Student: The target is thioredoxin from Dietzia, with this sequence: MGLFSRRSGASDSRGAQSALPAVTTDDFDQSVIEASHSCPVLVDFWAPWCRPCKAMDPVLAELAARYGDQLRILAVDIQTEPELASRLQILSIPLLTLYRDGTQVASLHGAQPKRAIADLIDSSIANS

The starting design is this nanobody, numbered sequentially along its chain: EVQLVESGGGLVQAGGSLRLSCVASGIDLGNNVIAWYRQPPGNERDWVATIYGEETYYADSVKGRFTVSRDNAKNTLYLQMNSLEPEDTATYYCWDFGNNIWGQGTLVTVSS

Modelled complex:
Amino acid sequence: MGLFSRRSGASDSRGAQSALPAVTTDDFDQSVIEASHSCPVLVDFWAPWCRPCKAMDPVLAELAARYGDQLRILAVDIQTEPELASRLQILSIPLLTLYRDGTQVASLHGAQPKRAIADLIDSSIANS
Amino acid sequence: EVQLVESGGGLVQAGGSLRLSCVASGIDLGNNVIAWYRQPPGNERDWVATIYGEETYYADSVKGRFTVSRDNAKNTLYLQMNSLEPEDTATYYCWDFGNNIWGQGTLVTVSS
């Protein structure tokens, strides 16, 4: 609890410039799985050592602002959440995974241009 | 069978040094992303260091004291731990991210 009252540690390595809300192993089910019943949740799996992940940060921040309450975009640092990464079988990053109605419905592997990510998001909102 | 096996743990006094090894079999470590983690007694597993190609990354708590390296000829990852403190007491694990394989761990105990 004290850690959240003082923002610390998460930005101590390369690529720690994500403006997206972070998700931990402990809150993944609530923040992603359960929340996806209300609106789509896009999860950005990344790590500080992942240069292509860092390159996507400004694109994801722009998309988060564009879609507002129609979509949640959250980030998981697989370096700090190895148990979650193992449980979900995350074997390569960058990885964007879209959740809806409690399940993974789509994913994009590798660095992706803004249009590809926006198309994925638009299809998930249109089907809701 | 694919395995990661850690060794080199033991009891050491504060200020001392240890060198841990993580030997891979059944896979080549190559240029994979390999990391050291540690689990202090009664606590969650914490990140320690990562090696990816020629790049190395360290947690703030170990910077300047720990060095990770890889010997591809021996298919082995090393963690050199210097200036050990009681807070470094933990079971140390290596993790191959791309294959999602953990070792069994090696216990390091640092006495004050």

How does it sit?

Tutor: Both the structures and the verdicts on binding come from computation, not measurement. The binder's Val33, Tyr52, Tyr57 and Phe97 gather around the target's Trp49, and Phe97 also reaches target Ile78 and the Ile90 to Ile93 loop. The binder's Tyr37 and Trp47 meet target Gln79, while its Trp95, Asn100 and Trp102 lie along the target helix bearing Pro82, Ala85 and Ser86. Binder Glu55 forms a salt bridge with target Arg51, and binder Glu44 sits near the like-charged target Asp26.

Student: What does Asn100Lys, in CDR3, do?

Tutor: It is predicted to diminish binding greatly. Asparagine hydrogen-bonds to the side chain and backbone of target Ser86, whereas the lysine variant cannot be placed reliably. A long, charged side chain may suit this partly hydrophobic spot poorly.

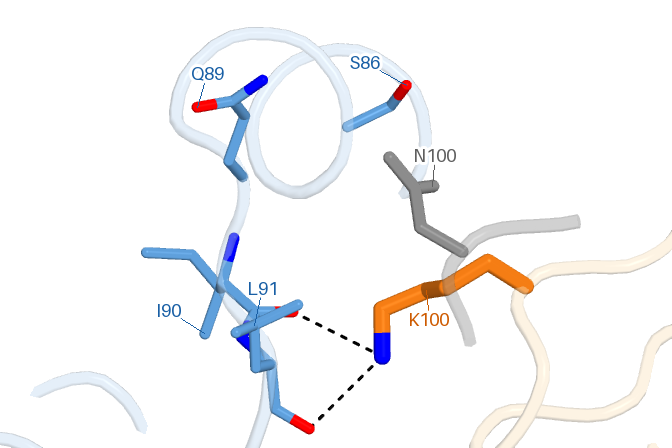
Asn100Lys near target Ser86, Gln89, Ile90 and Leu91, with the old side chain gray, the new one orange and target residues blue. Dashes in these pictures mark polar contacts in a single prediction; the text counts only contacts that most of the models share.

Student: And Asn100Leu?

Tutor: This variant is expected to be a weaker binder. Leucine trades the Ser86 hydrogen bonds for contact with target Gln89, Ile90 and Leu91, and binder Trp95 loses target Ile78. In this setting the trade apparently does not pay.

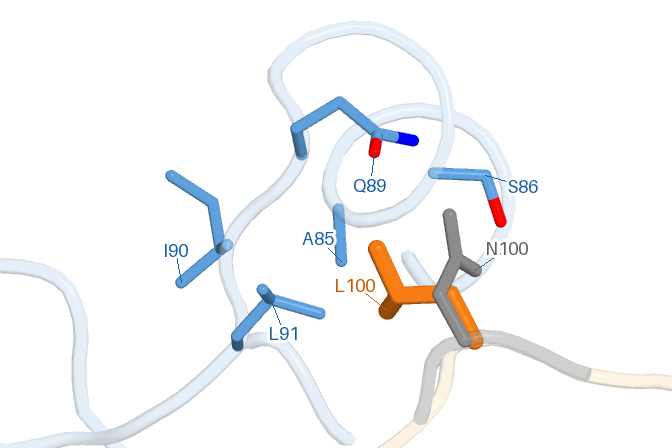
Asn100Leu with target Ala85, Ser86 and Gln89 to Leu91.

Student: What about Tyr57Gln/Asn100Phe?

Tutor: The pair is far less likely to bind, by the model. It removes a CDR2 ring from target Trp49 along with the asparagine's bonds to Ser86. No dependable complex emerges, and either mutation could be responsible.

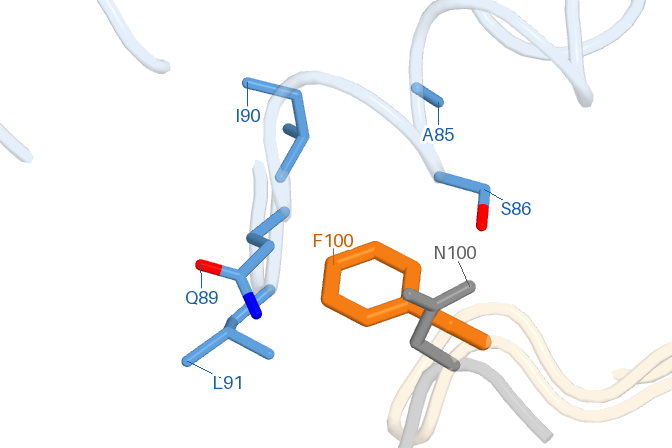
Asn100Phe with target Ala85, Ser86 and Gln89 to Leu91.

Student: How does Tyr52Ile fare in CDR2?

Tutor: It brings a large predicted loss. Tyr52 rests against target Trp49, and with isoleucine the binding mode is uncertain. A branched side chain probably cannot replace the broad, flat face of the ring.

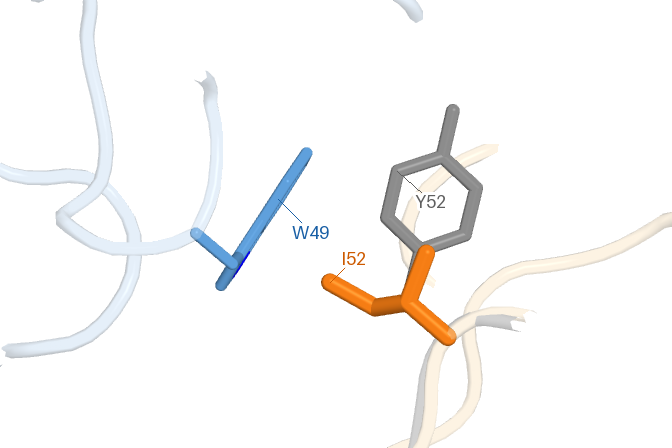
Tyr52Ile beside target Trp49, overlaid on the earlier pose.

Student: And Thr50Tyr/Gly98Phe?

Tutor: Expect a much weaker binder. Thr50 in CDR2 only grazes target Trp49 and Gln79, and Gly98 in CDR3 just brushes target Leu91. With rings at both, the model finds no convincing arrangement. Crowding is plausible, but I cannot say at which site.

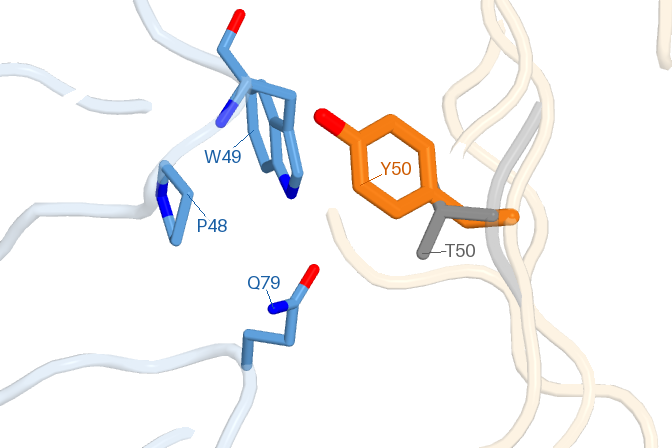
Thr50Tyr near target Pro48, Trp49 and Gln79, overlaid on the earlier pose.

Student: What happens with Phe97Val?

Tutor: Predicted binding falls sharply. This CDR3 ring spans target Trp49, Ile78 and the Ile90 to Ile93 loop. Valine is presumably too short to bridge them, and the variant has no trustworthy pose.

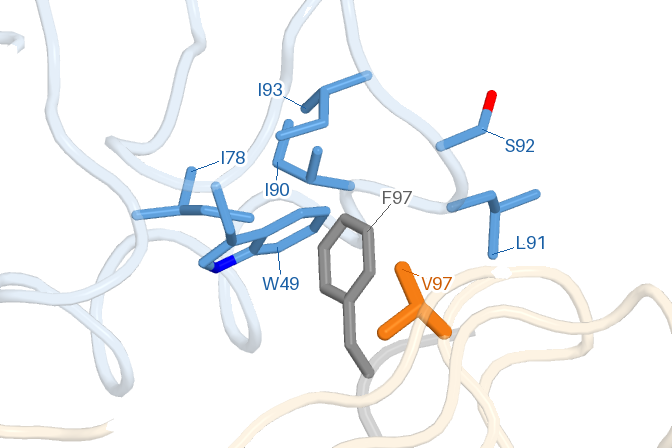
Phe97Val among target Trp49, Ile78 and Ile90 to Ile93.

Student: What about Val33Pro, in CDR1?

Tutor: It is predicted to boost binding, and it becomes the current lead. Both valine and proline lie against target Trp49, so the contacts alone do not explain the gain. Proline may stiffen the loop, and its ring often sits well on a tryptophan face.

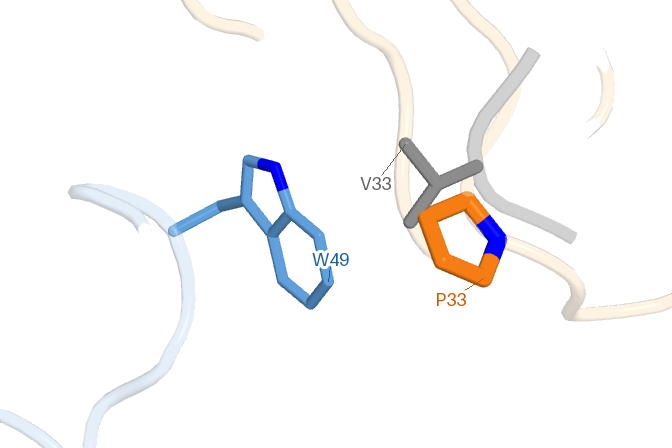
Val33Pro beside target Trp49.

Student: With Pro33 in place, what does Asn100Phe do?

Tutor: It makes the design less likely to bind, by the model. The ring covers target Ala85, Ser86 and Gln89 to Leu91, but the Ser86 hydrogen bonds go. Binder Trp95 also loses target Ile78 and Ala85, and binder Phe97 loses Ile90. The added contact seems not to repay all that.

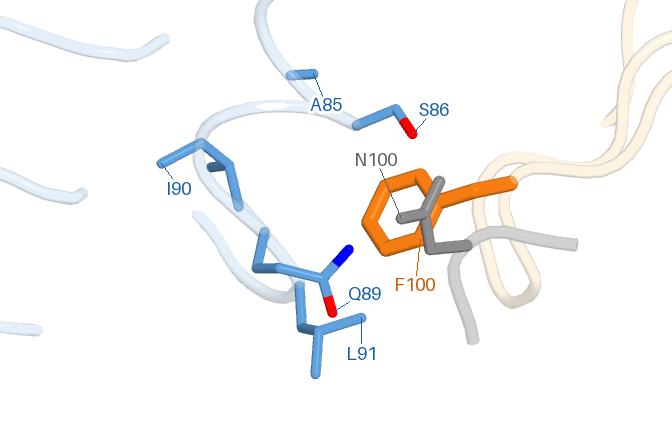
Asn100Phe with target Ala85, Ser86 and Gln89 to Leu91.

Student: And Ile34Leu, in CDR1?

Tutor: Predicted binding is about the same, so the current lead stays. Neither side chain keeps steady contact with the target. Binder Asn100 picks up target Leu91, to no evident benefit.

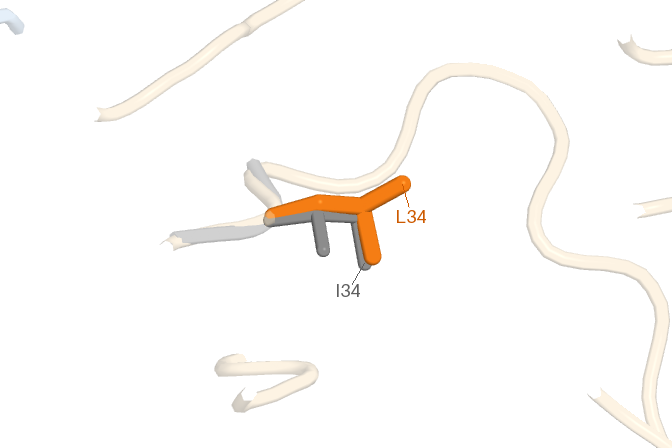
Ile34Leu, with no target residue close enough to draw.

Student: How about Thr50Ile/Tyr52Leu?

Tutor: That is a large predicted loss. In the current lead, Thr50 touches target Trp49 and hydrogen-bonds to Gln79, while Tyr52 also leans on Trp49. The variant gives up both the hydroxyl and the ring and cannot be positioned with confidence. Their separate costs are unknown.

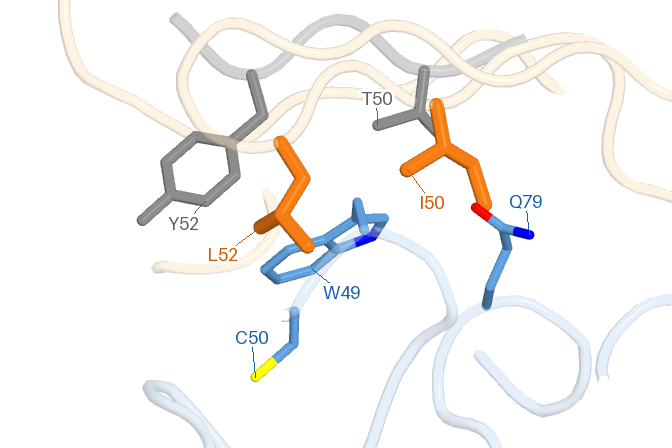
Thr50Ile/Tyr52Leu near target Trp49, Cys50 and Gln79, overlaid on the earlier pose.

Student: What does Asn100Leu do on the Pro33 background?

Tutor: Here it is expected to give a stronger binder, and the current lead now carries Pro33 and Leu100. Leucine again swaps the Ser86 hydrogen bonds for target Gln89, Ile90 and Leu91. Binder Phe97 gains target Gln79 and loses Ile90, while Trp95 loses Ile78 and Ala85. These shifts do not clearly explain the reversal, but a mutation's predicted value evidently can depend on the rest of the binder.

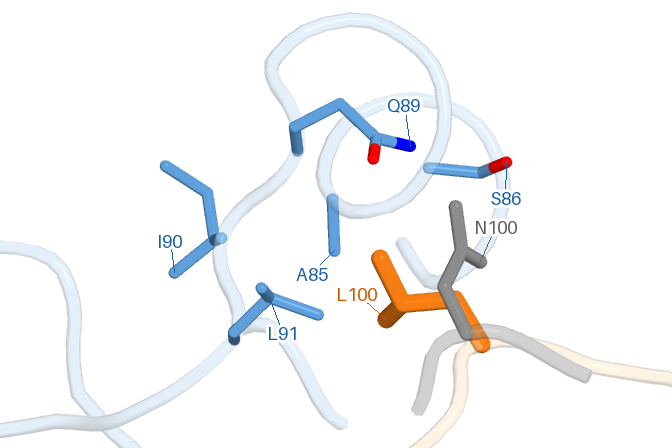
Asn100Leu with target Ala85, Ser86 and Gln89 to Leu91.

Student: And Phe97Pro?

Tutor: It is far less likely to bind, by the model. Phe97 now lies against target Trp49, Ile78 and Gln79, and with proline no reliable complex forms. Proline lacks the reach and may also distort CDR3.

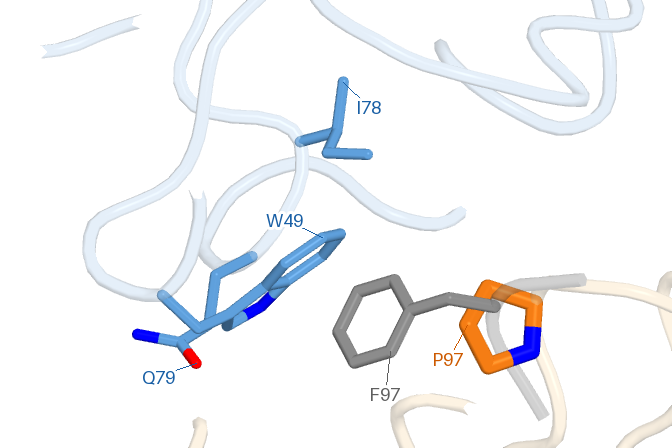
Phe97Pro near target Trp49, Ile78 and Gln79, overlaid on the earlier pose.

Student: What about Phe97Met?

Tutor: Methionine is also predicted to diminish binding greatly. It is long and hydrophobic, yet the placement becomes uncertain once the ring's contacts with Trp49, Ile78 and Gln79 are removed. Together with valine and proline, this suggests the site needs a flat aromatic shape.

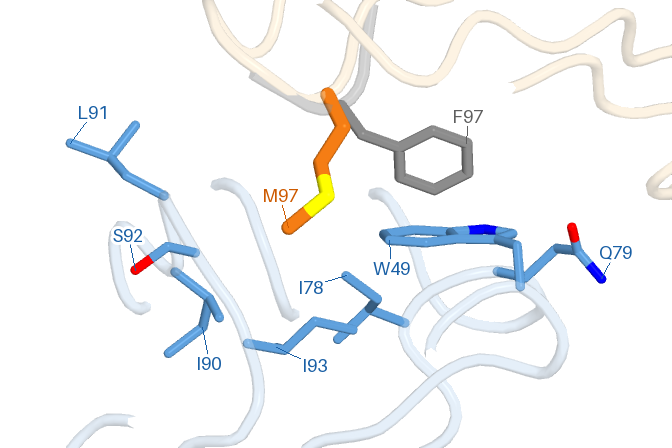
Phe97Met near target Trp49, Ile78, Gln79 and Ile90 to Ile93, overlaid on the earlier pose.

Student: How does Tyr52Ile/Trp95Tyr do?

Tutor: A much weaker binder is expected. Ile52 still touches target Trp49. In CDR3, Tyr95 keeps tryptophan's contact with target Pro82 and adds a hydrogen bond to Ser86, which binder Leu100 now touches too. These contacts do not account for the drop. Tyr52Ile was costly alone, making it a suspect, but Trp95Tyr is not tested separately.

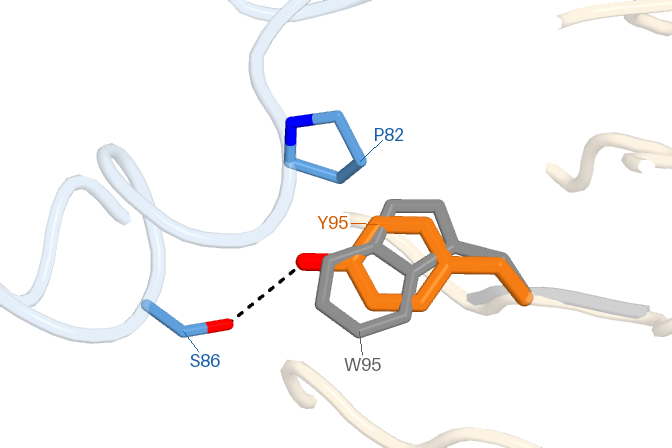
Trp95Tyr with target Pro82 and Ser86, the old binder overlaid on the new pose.

Student: And Leu100Ala?

Tutor: The predicted loss is large. Leucine reaches target Gln89, Ile90 and Leu91, whereas alanine only skims Ser86 and Leu91. Binder Trp95 gains contact with Ser86, but a methyl group probably leaves too much of the patch uncovered.

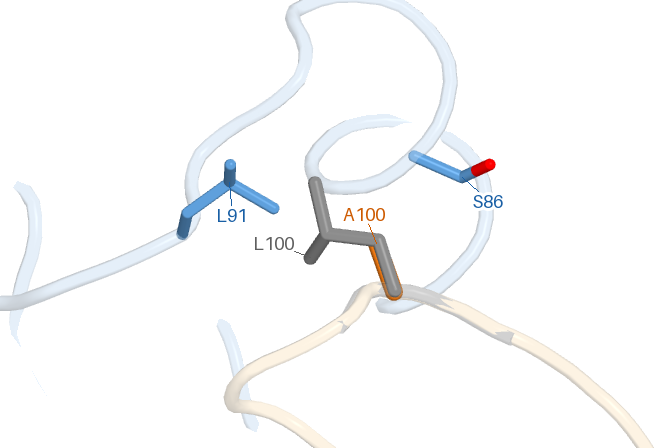
Leu100Ala with target Ser86 and Leu91, the old binder overlaid on the new pose.

Student: What about Pro33Asp?

Tutor: By the model, binding becomes much less likely. Proline offers target Trp49 a nonpolar surface, and the aspartate variant has no credible pose. A charge against that ring is probably unfavorable, and the loop may loosen too.

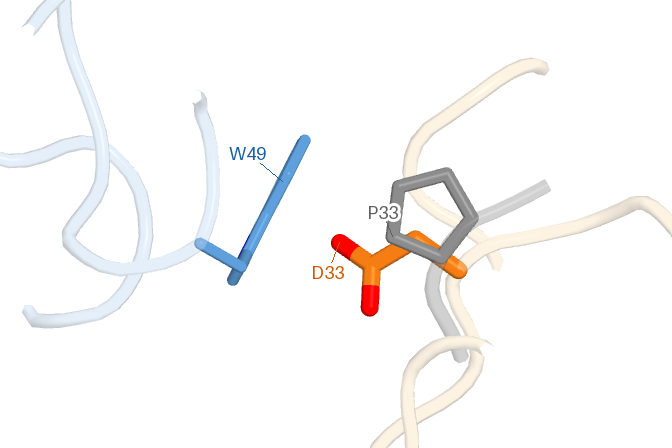
Pro33Asp beside target Trp49.

Student: And Glu55Asp, in CDR2?

Tutor: Predicted binding is essentially unchanged. The shorter acid keeps the salt bridge to target Arg51, so either length seems to serve. The current lead retains Glu55.

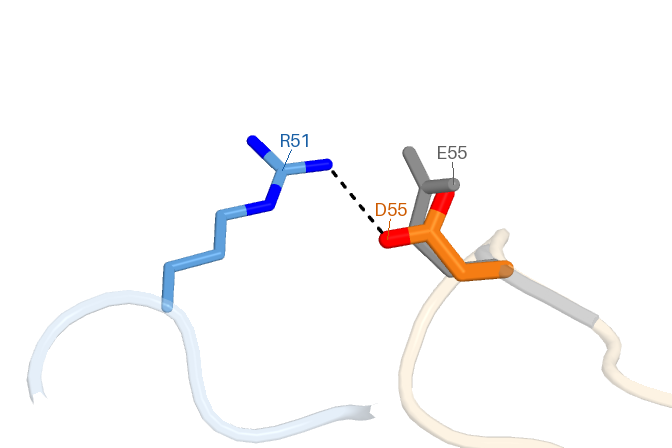
Glu55Asp beside target Arg51.

Student: What happens with Tyr57Ile/Gly98Trp?

Tutor: It is a predicted gain, and both mutations join the current lead. Ile57 keeps the tyrosine's contact with target Trp49 and adds Pro48. Where glycine hardly met target Leu91, Trp98 spreads across Trp49, Leu91, Ser92 and Ile93. Binder Leu100 also gains Ser86. Covering more hydrophobic surface is a plausible reason, though neither mutation can be credited alone.

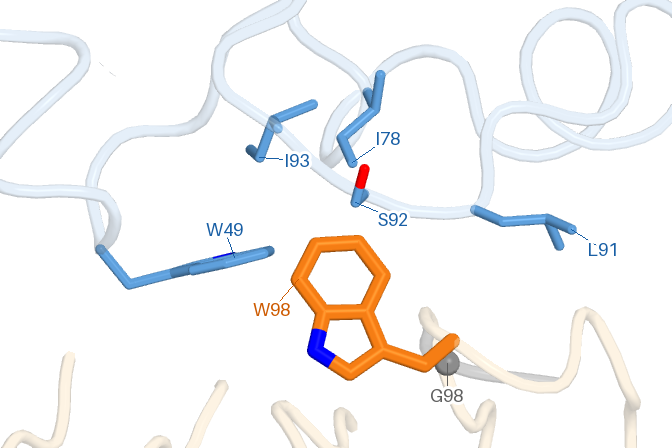
Gly98Trp among target Trp49, Ile78 and Leu91 to Ile93.

Student: What does Glu55Asp do in this background?

Tutor: The model sees no real difference in binding, so Glu55 stays. Here glutamate makes only glancing contact with target Trp49 and Arg51, while aspartate forms a salt bridge to Arg51. That bridge seems to add little, perhaps because water competes for it.

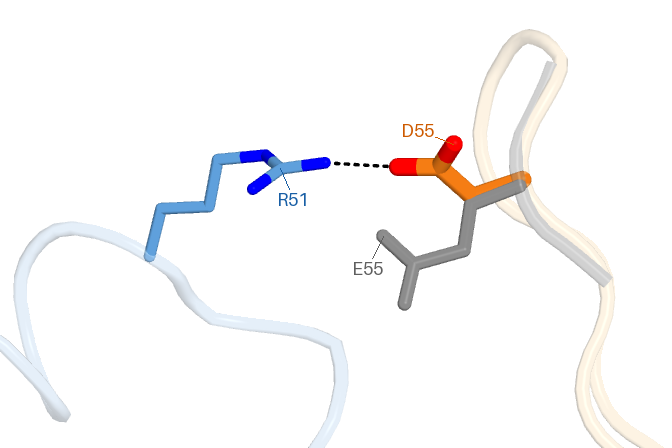
Glu55Asp beside target Arg51, the old binder overlaid on the new pose.

Student: Which design is best overall?

Tutor: The one carrying Val33Pro/Tyr57Ile/Gly98Trp/Asn100Leu. It is expected to be a far stronger binder than the start, and its interface is predicted with confidence. Its sequence is: EVQLVESGGGLVQAGGSLRLSCVASGIDLGNNPIAWYRQPPGNERDWVATIYGEETIYADSVKGRFTVSRDNAKNTLYLQMNSLEPEDTATYYCWDFWNLIWGQGTLVTVSS

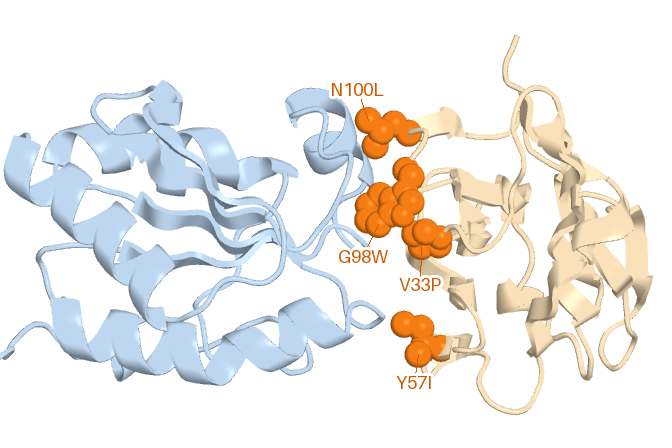
The whole final complex, with the target pale blue, the binder pale orange and side chains that differ from the start as orange spheres.

Student: So what does this target want from a binder?

Tutor: The predictions favor surrounding target Trp49 with rings and nonpolar side chains: proline at binder position 33, tyrosine at 52 and phenylalanine at 97, plus Ile57 and Trp98, which are supported only as a pair. Trp98 and Leu100 extend that cover onto the target loop around Leu91. At 100, medium-sized leucine is favored, though only with Pro33 present.

The binder's Tyr37, Trp47 and Thr50 supply hydrogen bonds to target Gln79, and its Tyr37, Trp95 and Trp102 rest on target Pro82. Their individual importance is untested. Conservative swaps at 34 and 55 make little predicted difference.

The predictions argue against giving up the rings at 52 or 97, putting aspartate at 33, or using lysine, alanine or phenylalanine at 100. Larger residues at 50 also warrant caution, though they appear only alongside other mutations.